Target, a bacterial DUF2591 domain-containing protein: MNIEKSLKDIRIACKIADWFSIEQNVDYDFDISLGVLFAEGRMVFYNGNILEFTESITPDRIKYRYHYMTADCDLIFRYDNVPHHSEISTFPDHKHFPEKIIESNPVNIKEIIEEIIESLLAGST

Starting antibody Fv, with VH and VL each numbered sequentially: VH: QVQLVQSGAEVKKPGASVKVSCKASGYTKDESWFGWFRQAPGQGLEWIGDIDLGNGETNYNEIFKGKATMTADTSTNTAYMELSSLRSEDTAVYYCSRKKYLSRYAYWGQGTLVTVSS VL: DIQMTQRPDSLSASVGDRVTMSCKSSQSRGNVVLLQVGLTWYQQKPGQPPKLLIYWAIVQGSGVPDRFSGSGSGTDFTFTISSLQPEDIATYYCQNYINDRVTFGQGTKVEIK

A model of the two together, with the target as the first chain:
């Protein structure tokens, strides 16, 4: 696993998210020689929507959860790769909506932030 | 993988029209918008407009309204751009590109040279 | 209408040199964040279509070498090649998107000495 790319992605994601957030708390810890990364964070965007996330990387696997919700904590979407949905062709990678689960490609925090920002900008135009 | 294949080069006389095609493959539903551009010899890039292959919605650069007409064929995943009343100044390479969020254009066709000469 | 002015028009540098070029938007007011998310850098080699290198002013496109970077904010943006390689001979364009309009700068041509 190349955790240097993941670290770069986290740093860029925090930077672009800062343009649109009123709060941002992100902590991460890593060991390049062991190939280990753990990150977690919470971001509150200017419209009150909230992202909470975790990423865990070890030599054996990548595990992630990105949970995006309204200020009242109603789910907008969630991406994770927990193996509970074997019928989905991109298993274990999937995206959750309030009433359905669909296929997704593997994602990282940068891509999630980009999706959120695009959604924020679409609402303003 | 995303591919955009454009129709071949054209030689036209002033006053004629030309229709360039751009066939797309390997894209998802969320990426249905395409852009058209031109580049005259030795010059920079000009944006002609964007079209949504899904529903045919268009957004033209004002200077190309009345000159360019963009259409789409959803069944073949093909975008078209027609130029009317050609002049020698319309000699250029014409590009299609797949538009991603906020008008960033990540995938480009190979270009179609249109030459307008008497 | 927004105009994008690139500087210099051309430059010549040696392999390994750090190269910078600028792109300025004529938009003097308004939402600075929208200018940043609308700012893209492209590389175009002779006879080829443009290739996206940087979007949102600072984000590298997929598969883009680390030597290519973007910076700046507001109306002033900079593109940098940290160590010029022979394959980087090209014209570089900035592109703005705001108010449903796409505008390109005139380009900066990069050559090797």
């Amino acid at each position: 696993m190349n955790i240097e790319k993941s670290l770069k992605d986290i740093r860029i994601a925090c930077k672009i998210a800062d343009w649109f957030s009123i709060e941002q708390n992100v902590d991460y810890d890593f060991d390049i020689s062991l190939g280990v990364l753990f990150a977690e964070g919470r971001m509150v965007f200017y419209n009150g929507n909230i992202l909470e996330f975790t990423e865990s990387i070890t030599p054996d696997r990548i595990k992630y959860r990105y949970h995006y919700m309204t200020a009242d904590c109603d789910l907008i979407f969630r991406y994770d790769n927990v193996p509970h949905h074997s019928e989905i062709s991109t298993f274990p990678d999937h995206k959750h909506f309030p009433e359905k689960i669909i296929e997704s490609n593997p994602v990282n925090i940068k891509e999630i932030i980009e999706e959120i920002i695009e959604s924020l900008l679409a609402g303003s135009t | 993988q995303v591919q955009l294949v454009q129709s071949g080069a054209e030689v036209k006389k002033p006053g004629a029209s030309v229709k360039v095609s751009c066939k797309a493959s390997g894209y998802t539903k969320d990426e249905s918008w395409f852009g058209w551009f031109r580049q005259a010899p030795g010059q920079g890039l000009e944006w002609i407009g964007d079209i949504d292959l899904g529903n045919g919605e268009t957004n033209y650069n004002e200077i190309f309204k009345g000159k360019a007409t963009m259409t789409a064929d959803t069944s073949t995943n093909t975008a078209y751009m027609e130029l009317s009343s050609l002049r020698s100044e319309d000699t250029a390479v014409y590009y299609c590109s797949r538009k991603k969020y906020l008008s960033r254009y990540a995938y480009w066709g190979q270009g179609t040279l249109v030459t307008v000469s008497s | 209408d927004i105009q994008m002015t690139q500087r210099p028009d051309s430059l010549s540098a040696s392999v390994g040199d750090r190269v910078t070029m600028s792109c300025k938007s004529s938009q003097s007011r308004g939402n600075v964040v929208l200018l940043q998310v609308g700012l893209t850098w492209y590389q175009q080699k002779p006879g080829q279509p443009p290739k996206l290198l940087i979007y949102w002013a600072i984000v590298q496109g997929s598969g883009v070498p680390d030597r290519f970077s973007g910076s700046g904010s507001g109306t002033d943006f900079t593109f940098t090649i940290s160590s010029l390689q022979p394959e980087d001979i090209a014209t570089y364009y900035c592109q703005n998107y705001i108010n449903d309009r796409v505008t390109f700068g005139q380009g900066t041509k990069v050559e090797i000495k």

All structures and outcomes here are model predictions, and none has been checked by experiment.

## Variant 1

It would seem that VH Tyr101→Gly and VH Leu102→Arg leave the predicted affinity higher than that of the starting design, the first reference. In CDR-H3, VH Tyr101 lies against the target's Glu118, which glycine only grazes. VH Arg102 keeps leucine's contact with the target's Leu121 and adds a backbone hydrogen bond to its Glu118, while VH Arg104 gains a salt bridge to its Glu114. Losing the ring may let the loop settle against this acidic stretch of helix. Both replacements carry forward.

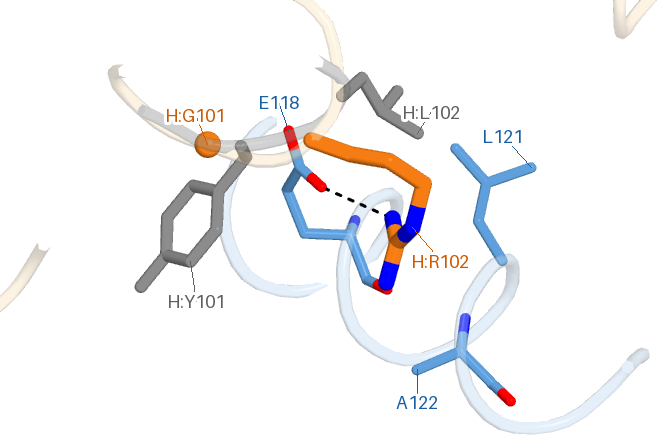
VH Leu102→Arg and Tyr101→Gly near the target's Glu118, Leu121 and Ala122, with old side chains gray, new ones orange and target residues blue. Here and below, any dashes link polar atoms that lie close in one sampled model; the description keeps to bonds found in a majority of the models.

## Variant 2

With VH Ser103→Phe, VL Val33→Pro and VL Gln36→Lys, the predicted affinity comes out ahead of the reference. VH Ser103 has no lasting contact, whereas phenylalanine rests on the target's Glu118 and Leu121. In CDR-L1, VL Pro33 keeps the target's Phe20 but leaves its Trp19, which VL Lys36 touches as glutamine did. VH Arg102 loses the target's Leu121, and VH Arg104 loses a salt bridge to its Glu118. The new ring covering nonpolar surface is a plausible source of the gain, though it is not tested alone. All three replacements are kept.

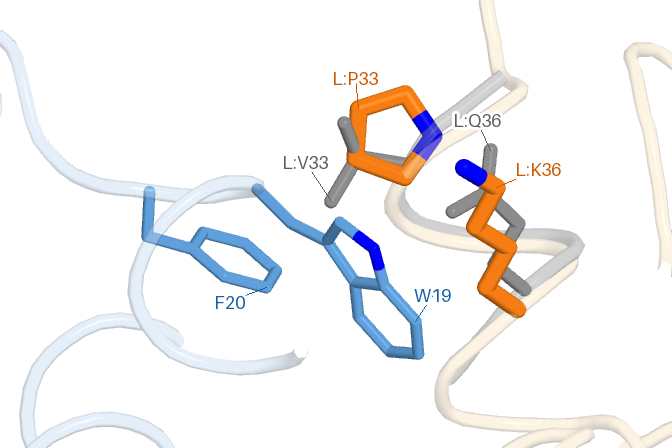
VL Val33→Pro and Gln36→Lys beside the target's Trp19 and Phe20.

## Variant 3

VH Gly101→Gln and VL Tyr55→Asn are predicted to make the binder far inferior to the reference. The model cannot place this variant reliably, so its contacts are unknown. In the reference, framework residue VL Tyr55 both lies against and hydrogen-bonds to the target's Glu114. Asparagine may be too short to do the same, or glutamine may crowd CDR-H3.

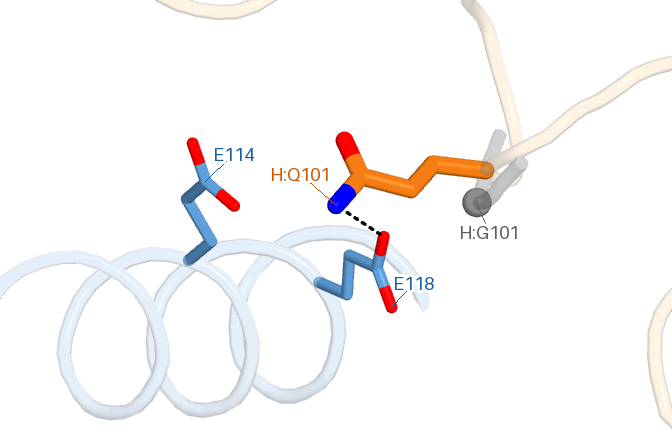
VH Gly101→Gln with the target's Glu114 and Glu118.

## Variant 4

Once VH Arg102→Tyr, VL Lys36→Val and VL Ile58→Leu are made, the binder is expected to grip the target far more loosely than the reference does. VH Tyr102 lacks the backbone hydrogen bond to the target's Glu118, and VH Phe103 slips off that residue, although VH Arg104 bridges to it. VL Val36 still meets the target's Trp19. In CDR-L2, VL Leu58 retains the target's Ile12, Ile16 and Trp19 but loses its Lys15. A poorer fit of either loop could be responsible.

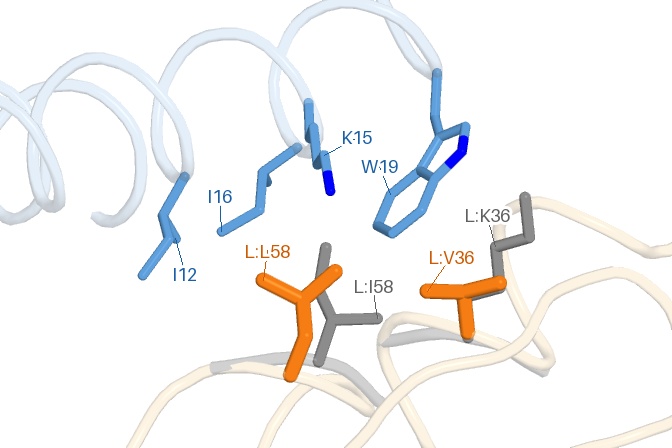
VL Ile58→Leu and Lys36→Val near the target's Ile12, Lys15, Ile16 and Trp19.

## Variant 5

It seems that the variant with VH Phe34→Val, VL Gly30→Val and VL Tyr97→Leu binds more strongly than the reference in the model. These positions, in CDR-H1, CDR-L1 and CDR-L3 respectively, make no sustained contact with the target before or after. The contacts do not explain the gain, which might come from loop shape or internal packing. This variant becomes the reference.

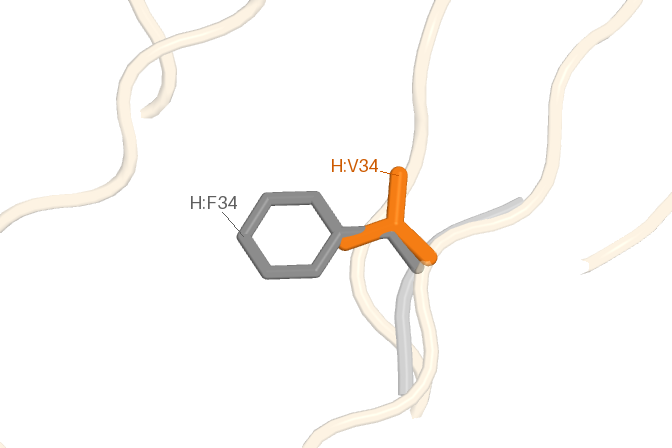
VH Phe34→Val, with no target residue near enough to draw.

## Variant 6

VH Gly101→Tyr, VH Phe103→Ser and VL Lys36→Ile would seem to leave the computed affinity much lower. The restored VH Tyr101 lies on the target's Glu118 again, but VH Ser103 gives up phenylalanine's packing and VH Arg102 loses its backbone hydrogen bond. VL Ile36 stays on the target's Trp19, VL Val37 replaces VL Leu34 on its Leu121, and VL Ile58 loses its Ile12. The result suggests that the CDR-H3 ring is better placed at VH 103 than at VH 101.

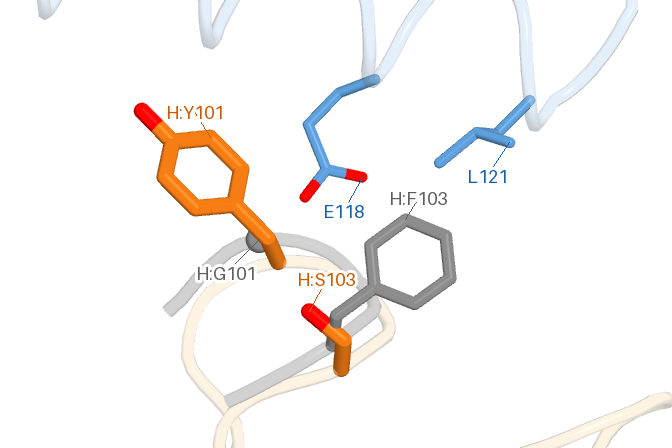
VH Phe103→Ser and Gly101→Tyr beside the target's Glu118 and Leu121.

## Variant 7

For VH Arg102→Ile, VL Ile58→Tyr and VL Asp100→Glu, the modelled affinity comes out far behind the reference. VH Ile102 preserves the backbone hydrogen bond and adds packing on the target's Glu118 and Ala122. VL Glu100, like aspartate, just brushes the target's Thr125. The visible loss is at VL Tyr58, which keeps the target's Lys15 and Trp19 but leaves its Ile12 and Ile16. A long, flat ring probably fits this hydrophobic patch less well than isoleucine.

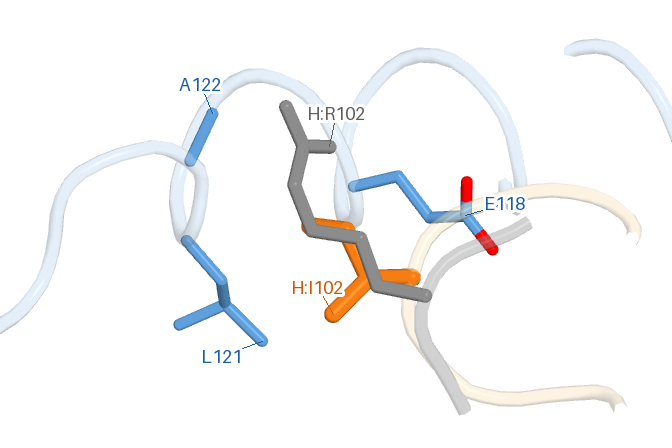
VH Arg102→Ile with the target's Glu118, Leu121 and Ala122.

## Variant 8

In terms of predicted binding, VH Lys99→Leu, VL Lys36→Leu and VL Val37→Ile make the binder inferior to the reference. VH 99 has no stable contact either way, and VL Leu36 remains on the target's Trp19. VL Ile37 extends valine's packing on the target's Trp19 and Phe20 to its Leu121, which VL Leu34 loses. The target's Ile12 likewise passes from VL Ile58 to VL Val59. Contacts mostly change hands, leaving the decline unexplained.

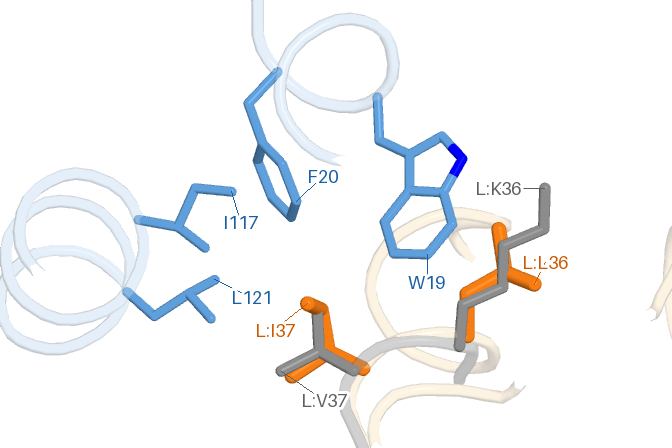
VL Val37→Ile and Lys36→Leu among the target's Trp19, Phe20, Ile117 and Leu121.

## Variant 9

Once VH Lys29→Arg, VL Leu34→Tyr and VL Val37→Ala are in place, the predicted grip is much looser than the reference's. VH 29 stays out of the interface. VL Tyr34 keeps the target's Leu121, adds its Phe20 and hydrogen-bonds to its Tyr46 and Ser124. VL Ala37, however, leaves the target's Trp19 and only skims its Phe20, while the target's Ile16 passes from VL Ile58 to VL Val59. The new hydrogen bonds may not repay the lost hydrophobic packing.

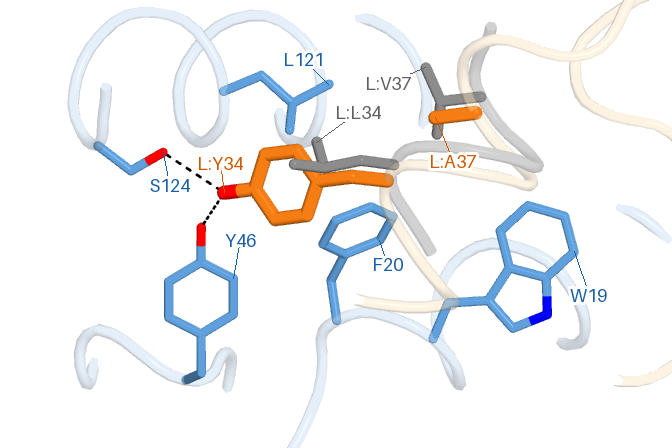
VL Leu34→Tyr and Val37→Ala with the target's Trp19, Phe20, Tyr46, Leu121 and Ser124.

## Variant 10

The variant with VH Lys29→Ser, VH Ser32→Asn and VL Val37→Ile seems, by prediction, to bind about as strongly as the reference. Neither CDR-H1 position engages the target, and VL Ile37 again adds the target's Leu121 to its Trp19 and Phe20. Isoleucine thus appears tolerated, which points toward the other replacements for the decline in variant 8. The reference stays.

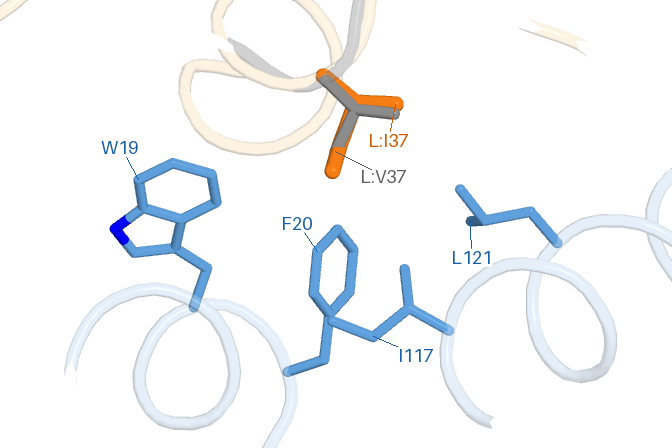
VL Val37→Ile facing the target's Trp19, Phe20, Ile117 and Leu121.

## Variant 11

It would seem that VH Arg102→Gly, VL Lys36→Arg and VL Asp100→Pro leave the predicted affinity about where it was. VH Gly102 still makes the backbone hydrogen bond to the target's Glu118, so that bond needs no arginine side chain. VL Arg36 rests on the target's Trp19 as lysine does, and VL Pro100 drops a marginal contact with its Thr125. VL Val37 gains the target's Leu121, while VH Arg104 loses its salt bridge. The replacements are not kept.

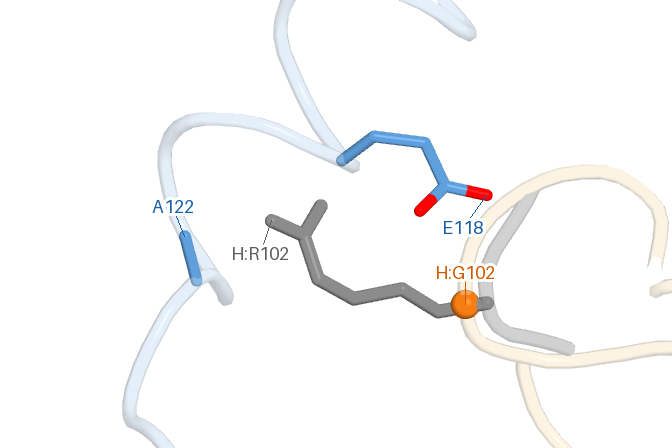
VH Arg102→Gly near the target's Glu118 and Ala122.

## Variant 12

With VH Phe103→Pro, VL Lys36→Arg and VL Val59→Leu, the computed affinity falls well behind the reference. VH Pro103 loses the ring's contacts, and the hydrogen bond from VH Arg102 and salt bridge from VH Arg104 go too. VL Leu59 trades the target's Lys110 for its Ile12 and Ile16, and VL Val37 takes over its Leu121 from VL Leu34. VL Arg36, still on the target's Trp19, appeared tolerated in variant 11. Proline, which restricts the backbone, may therefore be pulling CDR-H3 away.

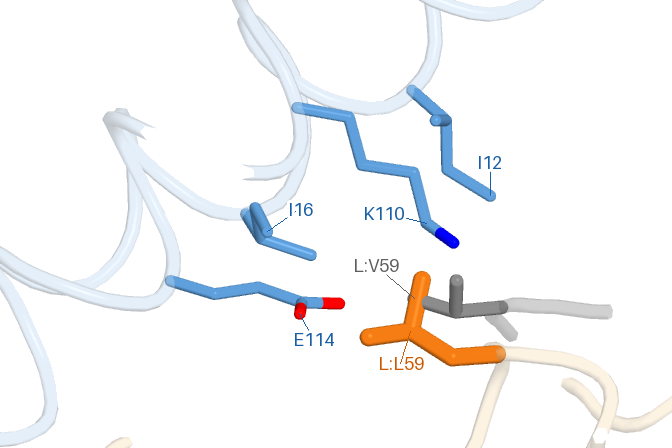
VL Val59→Leu with the target's Ile12, Ile16, Lys110 and Glu114.

## Variant 13

VL Val37→Ser, VL Val59→Leu and VL Asp100→Gly presumably make the binder far inferior to the reference in predicted binding. No dependable complex emerges. Small, polar serine is a poor chemical match for the target's Trp19 and Phe20, where valine sits. VL Leu59 also appears in variant 12, however, and may share responsibility.

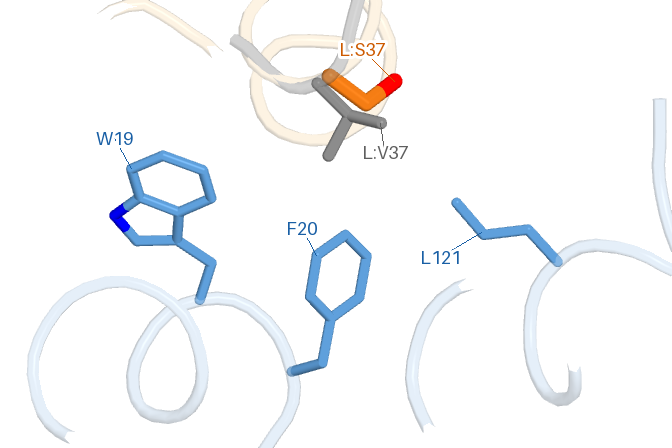
VL Val37→Ser, laid onto the reference's pose, with the target's Trp19, Phe20 and Leu121.

## Variant 14

Once VH Arg104→Leu, VL Val37→Leu and VL Ile58→Val are made, the binder is expected to hold the target far more loosely than the reference does. Its placement is too uncertain to read contacts from. VH Leu104 cannot form a salt bridge with the target's Glu114, and the VL replacements reshape both side chains flanking its Trp19 at VL 37 and VL 58. Any of these could contribute.

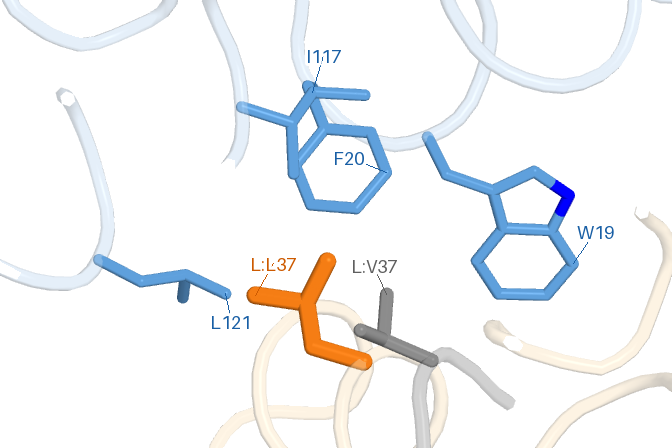
VL Val37→Leu near the target's Trp19, Phe20, Ile117 and Leu121.

## The best design

Variant 5, which includes the replacements of variants 1 and 2, is the best overall. It is predicted to bind far better than the starting design, with a confidently modelled interface.

Final sequence: VH: QVQLVQSGAEVKKPGASVKVSCKASGYTKDESWVGWFRQAPGQGLEWIGDIDLGNGETNYNEIFKGKATMTADTSTNTAYMELSSLRSEDTAVYYCSRKKGRFRYAYWGQGTLVTVSS VL: DIQMTQRPDSLSASVGDRVTMSCKSSQSRVNVPLLKVGLTWYQQKPGQPPKLLIYWAIVQGSGVPDRFSGSGSGTDFTFTISSLQPEDIATYYCQNLINDRVTFGQGTKVEIK

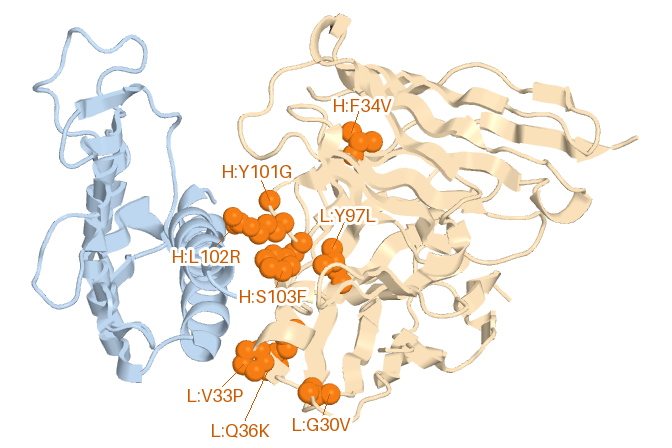
The whole final complex, with the target pale blue, the binder pale orange and side chains that differ from the start as orange spheres.

## What the target wants

On the target's hydrophobic helical surface (Ile12, Ile16, Trp19, Phe20 and Leu121), the predictions favor closely fitting nonpolar side chains: isoleucine at VL 58 and valine or isoleucine at VL 37, supported by VL Pro33 and Leu34. At VL 36, they lean toward lysine or arginine lying along the target's Trp19.

Around the target's Glu114 and Glu118, they favor glycine at VH 101, a backbone hydrogen bond from VH 102 and phenylalanine at VH 103, with VH Arg104 and VL Tyr55 as polar partners. VL Trp56 spans the target's Ile16, Glu114, Ile117 and Glu118, and VL Gln60 and Asp66 pair with its Lys8, though these binder positions are never varied.

The predictions argue against shrinking VL 37, reshaping VL 58, lengthening VL Val59 and removing the ring at VH 103 or VL 55. Because replacements always come in groups, each of these is an inference. Extra contacts alone do not ensure a better predicted binder, and positions outside the interface can matter too.